# Substitutions in a nanobody against a Geoglobus MoaD family protein

An aspartate stood out at this site on a MoaD family protein from Geoglobus. It lay in a loop between a glutamate and a glycine, presenting negative charge beside a stretch of easily reached backbone. The binder was a 117-residue nanobody, numbered here sequentially along its chain. All structures and binding effects described here were computed, and none was measured.

Target sequence, possibly one domain of the protein: MVVIELFATLRERYGKRAEVDARTLEEAVRKACEVFGEEFYREVYEEDGTLRDDRIILINGRNVKDMEKIPELREGDRIAIFPPIAGG

Starting nanobody: DVQLVESGGGVVQPGGSLRLSCVASGYISSEYVMGWYRQAPGKEREKVAHIFSSGAISYADSAKGRFTISRDESKNTVYLQMNSLRPEDTAAYYCRAYDNSYRKEYWGQGTLVTVSS

Predicted starting complex, target first:
Amino acid sequence: MVVIELFATLRERYGKRAEVDARTLEEAVRKACEVFGEEFYREVYEEDGTLRDDRIILINGRNVKDMEKIPELREGDRIAIFPPIAGG
Amino acid sequence: DVQLVESGGGVVQPGGSLRLSCVASGYISSEYVMGWYRQAPGKEREKVAHIFSSGAISYADSAKGRFTISRDESKNTVYLQMNSLRPEDTAAYYCRAYDNSYRKEYWGQGTLVTVSS
């Protein structure tokens, strides 16, 4: 099982966490929509299927923006998702 | 690293059908989205249909009910079946692939579809 945790305004709107059986980030987010609601998908992915670049997404504490390749998920992996930070 | 080659375009009468193919060569990860965009003369490129590696499908409103995207995983090929074609469907149709693991985008060279009497 992989754990997806939401923070700040995402937590308030969609819920705290979901546990899903998934091997990729996209699969995890898509399955988490069964817990958070279908509208949650677009919080993470653009309409064209790309991962949104204005979110903070951590896999086991590492920001995906710092990864050349987003890895396949393993049992016990934790995904943290934060809303965009307004700043300027 | 990935090359996309479209085929199946041509000239058809209104109400006709065409099937577009997009063959991907090279390496793409297990997490991707592939699909079709089109660009008519004087217009911006617009989404037609997407299929995700998970099997999820998304259509633009203009395509719903008339176009069907499908995939043959064994051939790394994505198809767009276009039925009930109208003159406003006339455009260059482009295959797009996006590798979500490496966050890389690829485009084909396009195939021309002309719907005219």

That aspartate, target D48, formed a salt bridge with binder R96, while CDR2 lay against the same loop and reached helical target R30. CDR1 met target T24, E26 and E72, and the CDR3 tip ran along target E68 to I70. Each candidate was compared with the parent sequence, meaning the best design up to that point.

## E31S and R96I

The predicted outcome of E31S with R96I for engagement of the target was a large loss. Binder E31, in CDR1, had rested against target T24 and E26, hydrogen bonding to Y45 and the E26 backbone. Binder R96, in CDR3, had paired with target D48. Serine shortened one side chain and isoleucine removed the other's charge, so either could have been responsible. No reliable complex emerged, and the parent stayed.

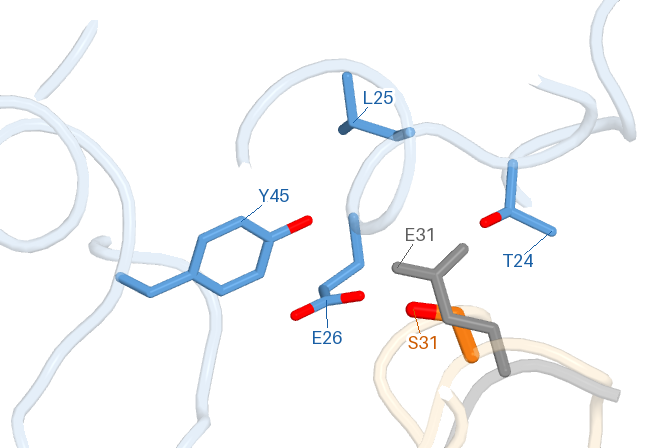
E31S laid onto the parent's pose near target T24, L25, E26 and Y45, with the old side chain gray, the new one orange and target residues blue. The close-ups each come from a single predicted structure, whose polar contacts are dashed; the text follows the consensus of the predictions, so the two can differ.

## E31T and V33D

Put simply, E31T with V33D was predicted to make this binder stick far less tightly. The candidate could not be placed with confidence and was dropped. Threonine may have been too short to replace binder E31's hydrogen bonds. Also in CDR1, V33 had touched target G49, and an aspartate there risked repulsion from neighboring D48.

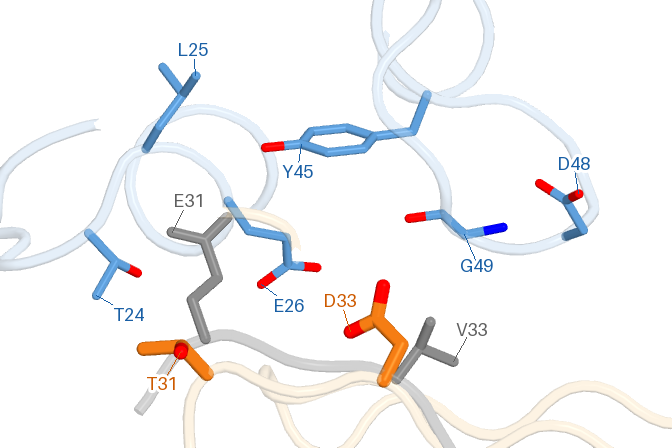
E31T and V33D laid onto the parent's pose near target T24, E26, Y45, D48 and G49.

## S101D

In the S101D variant, predicted recognition of the target was poorer. Binder S101, in CDR3, had lain against target K69 and shared a backbone-to-backbone hydrogen bond with I70. Aspartate might seem a natural partner for lysine, but the modelled arrangement was too uncertain to show any pairing. Serine was kept.

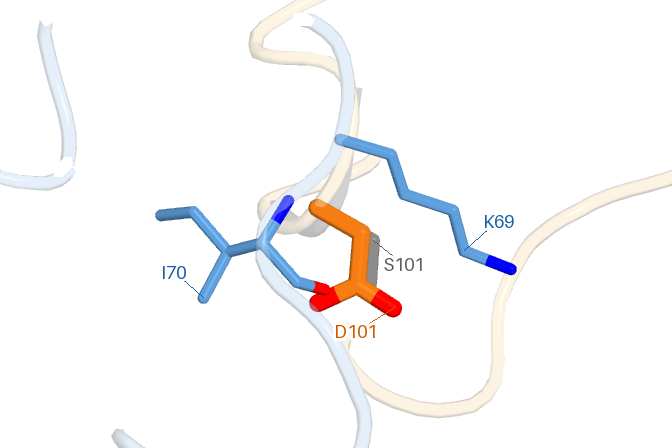
S101D with target K69 and I70.

## H50W and A56P

For engagement of the target, H50W with A56P brought a predicted improvement. In CDR2, H50 had touched target D48, whereas the broader tryptophan covered both E47 and D48. Proline kept alanine's contact with target R30 and may have stiffened the binder loop.

Elsewhere, binder F52 reached target D48, S54 met E27, and R103 hydrogen bonded to the M67 backbone. Binder R96 lost its packing and backbone hydrogen bond with target D48, but binder E105 no longer held a like charge near that aspartate. The pair entered the parent sequence, their separate contributions unknown.

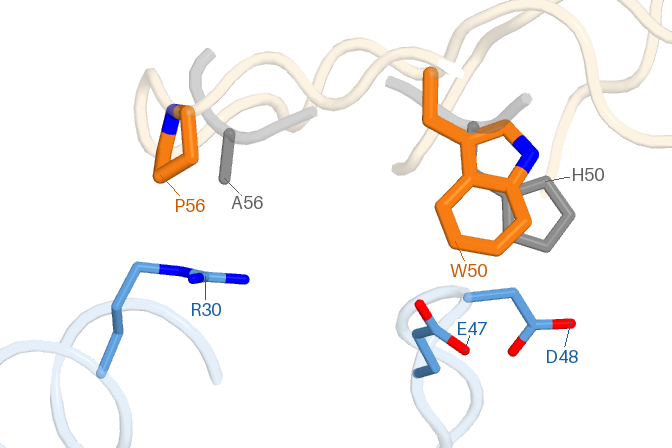
H50W and A56P with target R30, E47 and D48.

## W50Y and F52Y

W50Y with F52Y was expected to leave the binder holding the target much less tightly. These CDR2 rings had covered target E47 and D48, and D48 and G49, respectively. Tyrosine narrowed the first ring and added to the second a hydroxyl that may have lacked room or a partner. With no dependable complex to distinguish these explanations, the parent remained.

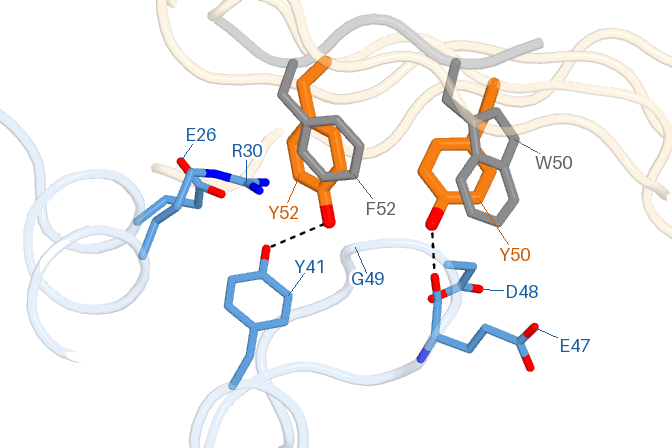
W50Y and F52Y near target E26, R30, Y41, E47, D48 and G49.

## S30N and Y98H

Computed recognition of the target was better in the variant carrying S30N and Y98H. In CDR1, asparagine hydrogen bonded to target E72 as serine had. In CDR3, histidine lay against target T50 as tyrosine had. An amide is a suitable donor for a carboxylate, but the unchanged contacts did not explain the gain. Both substitutions were carried forward.

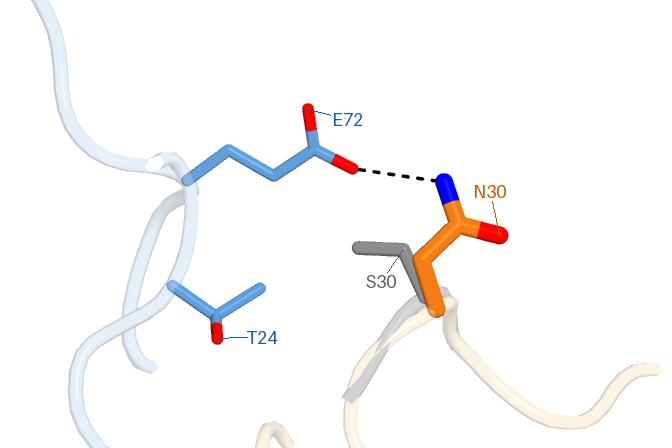
S30N with target T24 and E72.

## N100L

The predicted outcome of N100L for target engagement was an improvement. Binder N100, in CDR3, had hydrogen bonded to the backbone of target G49. Leucine gave up that bond and nestled against G49 and E26. Binder V33 lost touch with G49, while framework K47 regained a salt bridge with target E47 that had been present at the start.

Glycine leaves its backbone accessible, and glutamate has a nonpolar stem, so covering these surfaces was plausibly worth more than the hydrogen bond. Leucine joined the parent sequence.

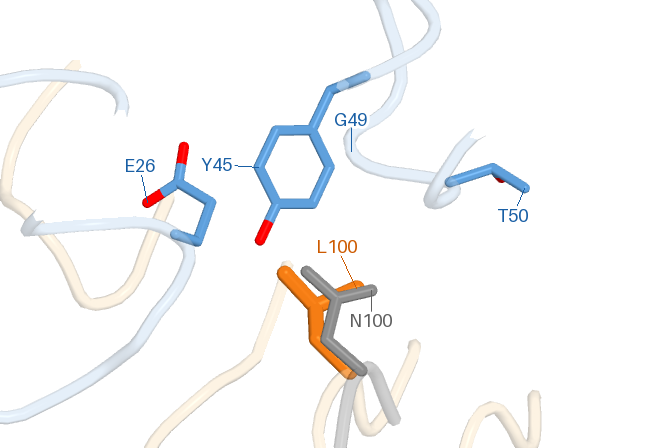
N100L with target E26, Y45, G49 and T50.

## S101I

In short, S101I was predicted to make the binder cling far less tightly. By now, binder S101 made an additional hydrogen bond to the target I70 backbone. Isoleucine lost it, while preserving the K69 contact and backbone pairing. Binder L100 gained target T50, but N30 left E72 and E31 left T24, suggesting that added bulk in CDR3 shifted CDR1. The parent was retained.

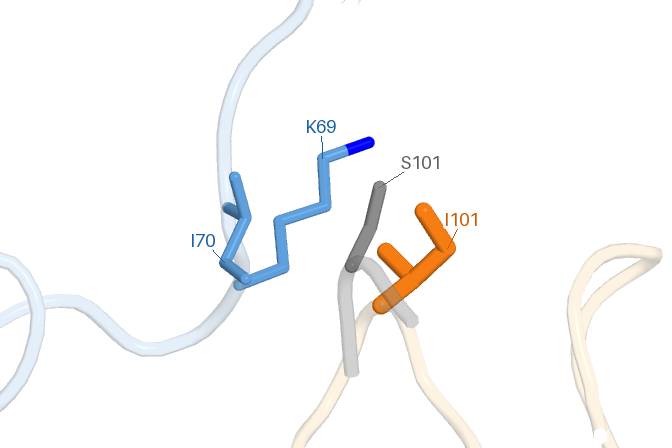
S101I with target K69 and I70.

## W50F and S101E

With W50F and S101E, modelled recognition of the target was poorer. Phenylalanine still touched target E47 and D48, and glutamate exchanged serine's extra I70 hydrogen bond for a salt bridge with K69. Binder Y37 gained a hydrogen bond to target D48.

However, binder N30 lost target E72. Binder E31 traded its bond to the target E26 backbone for one to T24 and sat near E26's like charge. The new contacts apparently did not compensate, and neither substitution was kept.

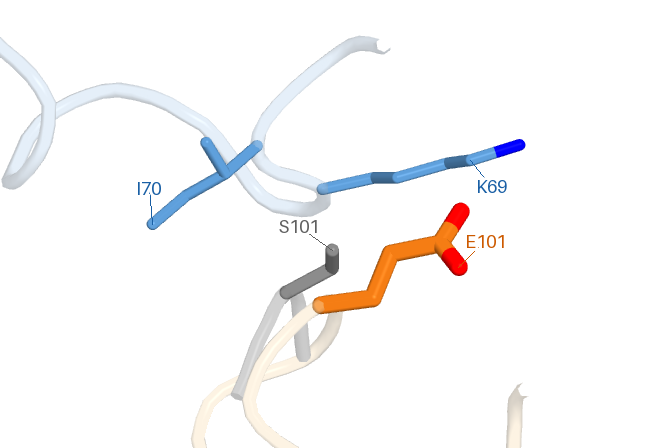
S101E with target K69 and I70.

## S54N and S101R

The computed effect of S54N with S101R on engagement was a large loss. In this parent, S54 of CDR2 hydrogen bonded to target E26 and R30 and touched E27, whereas asparagine made no lasting contact. Arginine kept the I70 hydrogen bonds and formed a salt bridge with target E72, but binder N30 lost that glutamate and E31 lost its bond to the E26 backbone. Either change could have done the damage, and the parent stood.

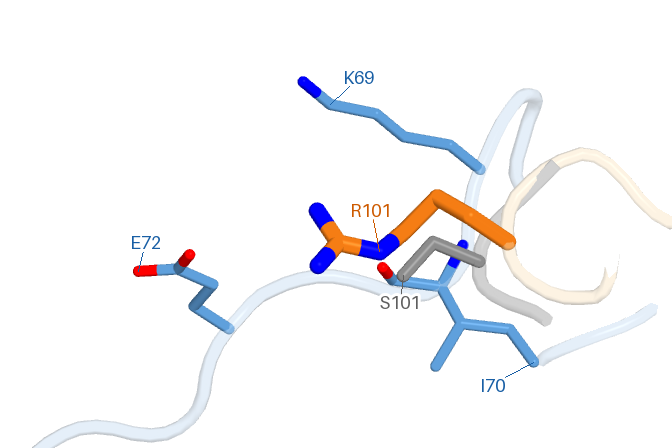
S101R with target K69, I70 and E72.

## S101D on the updated parent

Simply stated, S101D was predicted to loosen this parent's grip greatly. Aspartate touched target K69 and I70 and kept the backbone pairing, but formed no salt bridge. Serine's extra hydrogen bond disappeared, as did the packing of binder N30 against target E72. These modest changes only partly accounted for so large a drop. Serine stayed.

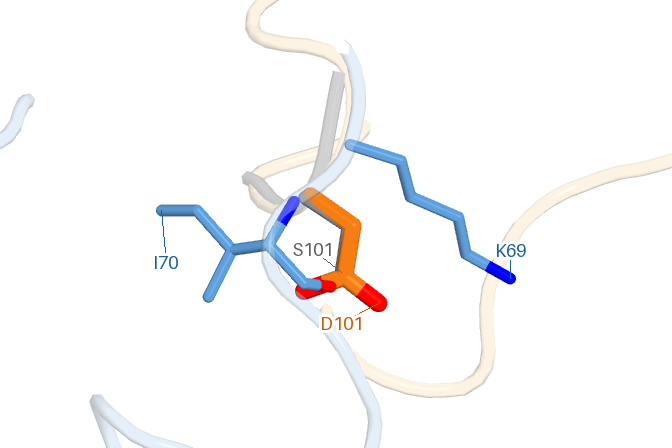
S101D with target K69 and I70.

## E31F and Y102D

In the variant with E31F and Y102D, expected recognition was far poorer. Binder E31 had touched target T24 and hydrogen bonded to the E26 backbone, a bond phenylalanine's ring cannot make. Binder Y102, in CDR3, had lain along target E68 and K69, and aspartate removed its ring while possibly repelling E68. No trustworthy complex resulted, and the candidate was discarded.

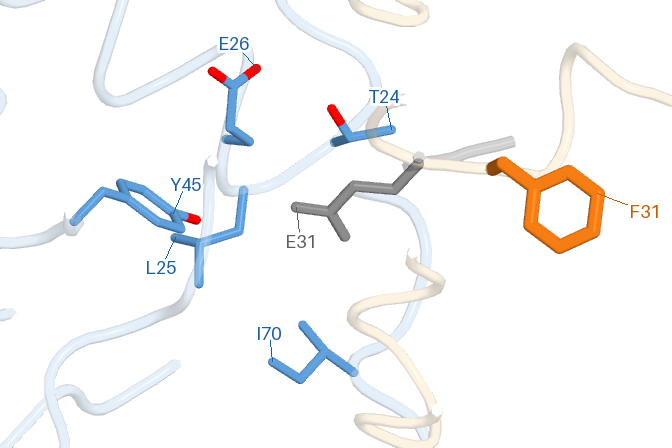
E31F laid onto the parent's pose near target T24, L25, E26, Y45 and I70.

## W50H and H98Y

The predicted result of W50H with H98Y, both returns to starting residues, was a loss of engagement. Histidine reached target D48 but not E47, while tyrosine touched G49 as well as T50. Binder R96 recovered its earlier D48 contacts, but N30 lost target E72, and E31 switched its hydrogen bond from the E26 backbone to T24. This fitted a preference for tryptophan at binder position 50 without isolating it. The parent was unchanged.

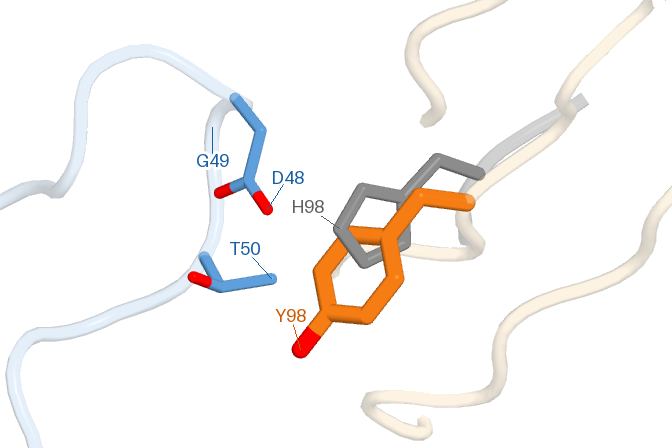
H98Y with target D48, G49 and T50.

## N30E and L100A

Put plainly, N30E with L100A was predicted to make the binder stick much less tightly. Glutamate only grazed target E72, where asparagine had hydrogen bonded, as might be expected of like charges. Alanine lost leucine's coverage of target E26 and G49 and just brushed I70. Binder R96 gained contact with target D48, but K47 lost its salt bridge with E47. Both substitutions were set aside.

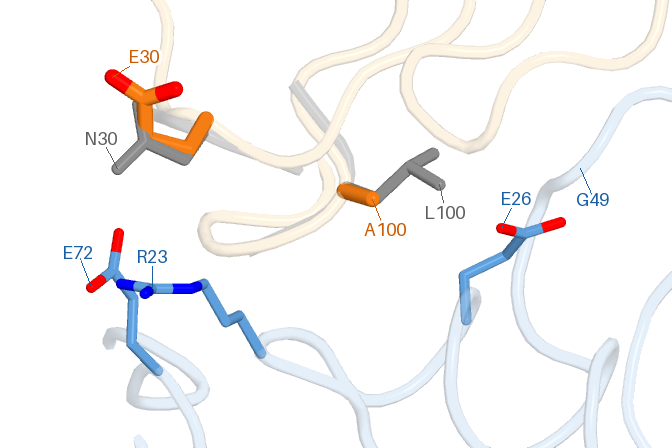
N30E and L100A with target R23, E26, G49 and E72.

## P56V and L100F

Predicted recognition was far poorer in the P56V and L100F variant. Binder P56 had rested against target R30, and L100 against E26 and G49. Valine may have relaxed CDR2, or phenylalanine may have overfilled leucine's space, but the complex was too uncertain to tell. The parent was kept.

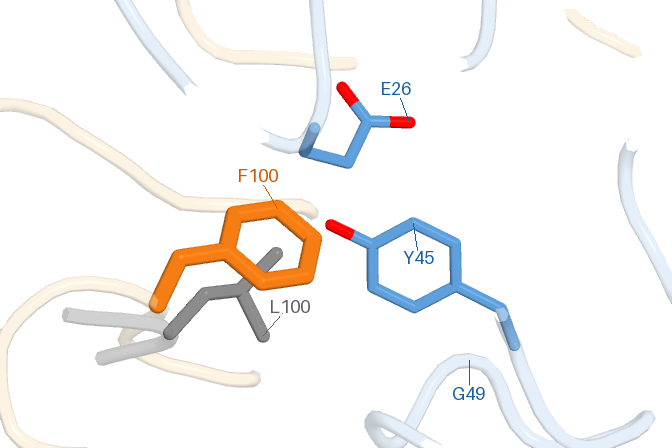
L100F with target E26, Y45 and G49.

## S101L

For target engagement, the modelled outcome of S101L was a large loss. Leucine kept target K69 and the I70 backbone pairing but lacked serine's extra hydrogen bond. As with isoleucine, binder L100 gained target T50 while N30 lost E72 and E31 lost T24. Every replacement tried at position 101 was larger than serine, suggesting that size mattered. Serine remained.

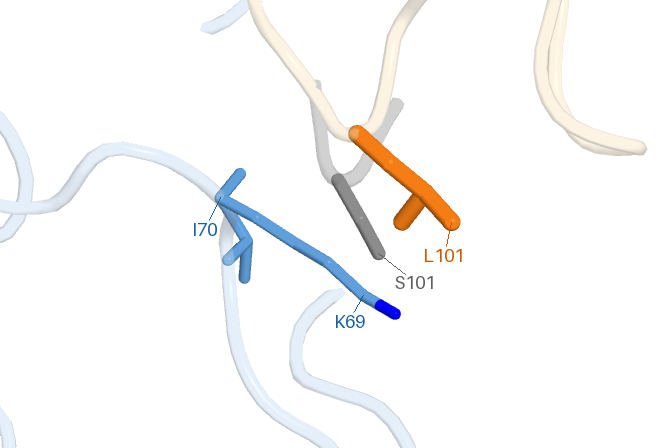
S101L with target K69 and I70.

## What this target wanted from a binder

The best design carried S30N, H50W, A56P, Y98H and N100L. Its predicted binding was far better than the starting nanobody's, with a confidently modelled interface.

Final sequence: DVQLVESGGGVVQPGGSLRLSCVASGYISNEYVMGWYRQAPGKEREKVAWIFSSGPISYADSAKGRFTISRDESKNTVYLQMNSLRPEDTAAYYCRAHDLSYRKEYWGQGTLVTVSS

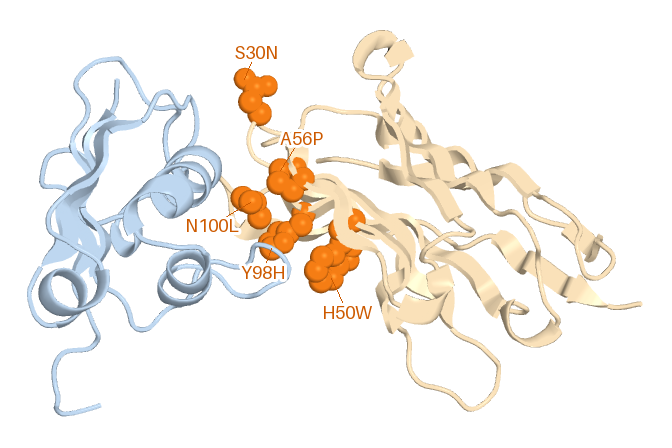
The whole final complex, with the target pale blue, the binder pale orange and side chains differing from the start as orange spheres.

The clearest preferences came from single substitutions in CDR3. The predictions favored leucine, a medium-sized nonpolar residue, at binder position 100 against target E26 and G49. They also favored a small serine at 101, bonded to the target I70 backbone.

Evidence elsewhere came from paired changes. Over the acidic loop, the predictions favored broad rings, with binder W50 and F52 covering target D48 and H98 against T50, alongside the salt bridge from binder K47 to target E47. At the helix, they favored compact residues, with binder S54 bonding to target E26 and R30, and P56 against R30. The favored design also had a neutral donor, binder N30, for target E72, and retained E31 at the target E26 backbone and Y102 along E68 and K69.

The predictions argued against enlarging binder position 101, even when a salt bridge resulted. More tentatively, they disfavored replacing E31, shrinking W50, swapping L100 for a much smaller or aromatic residue, and adding acidic side chains at binder positions 30, 33 or 102, near the target's own carboxylates.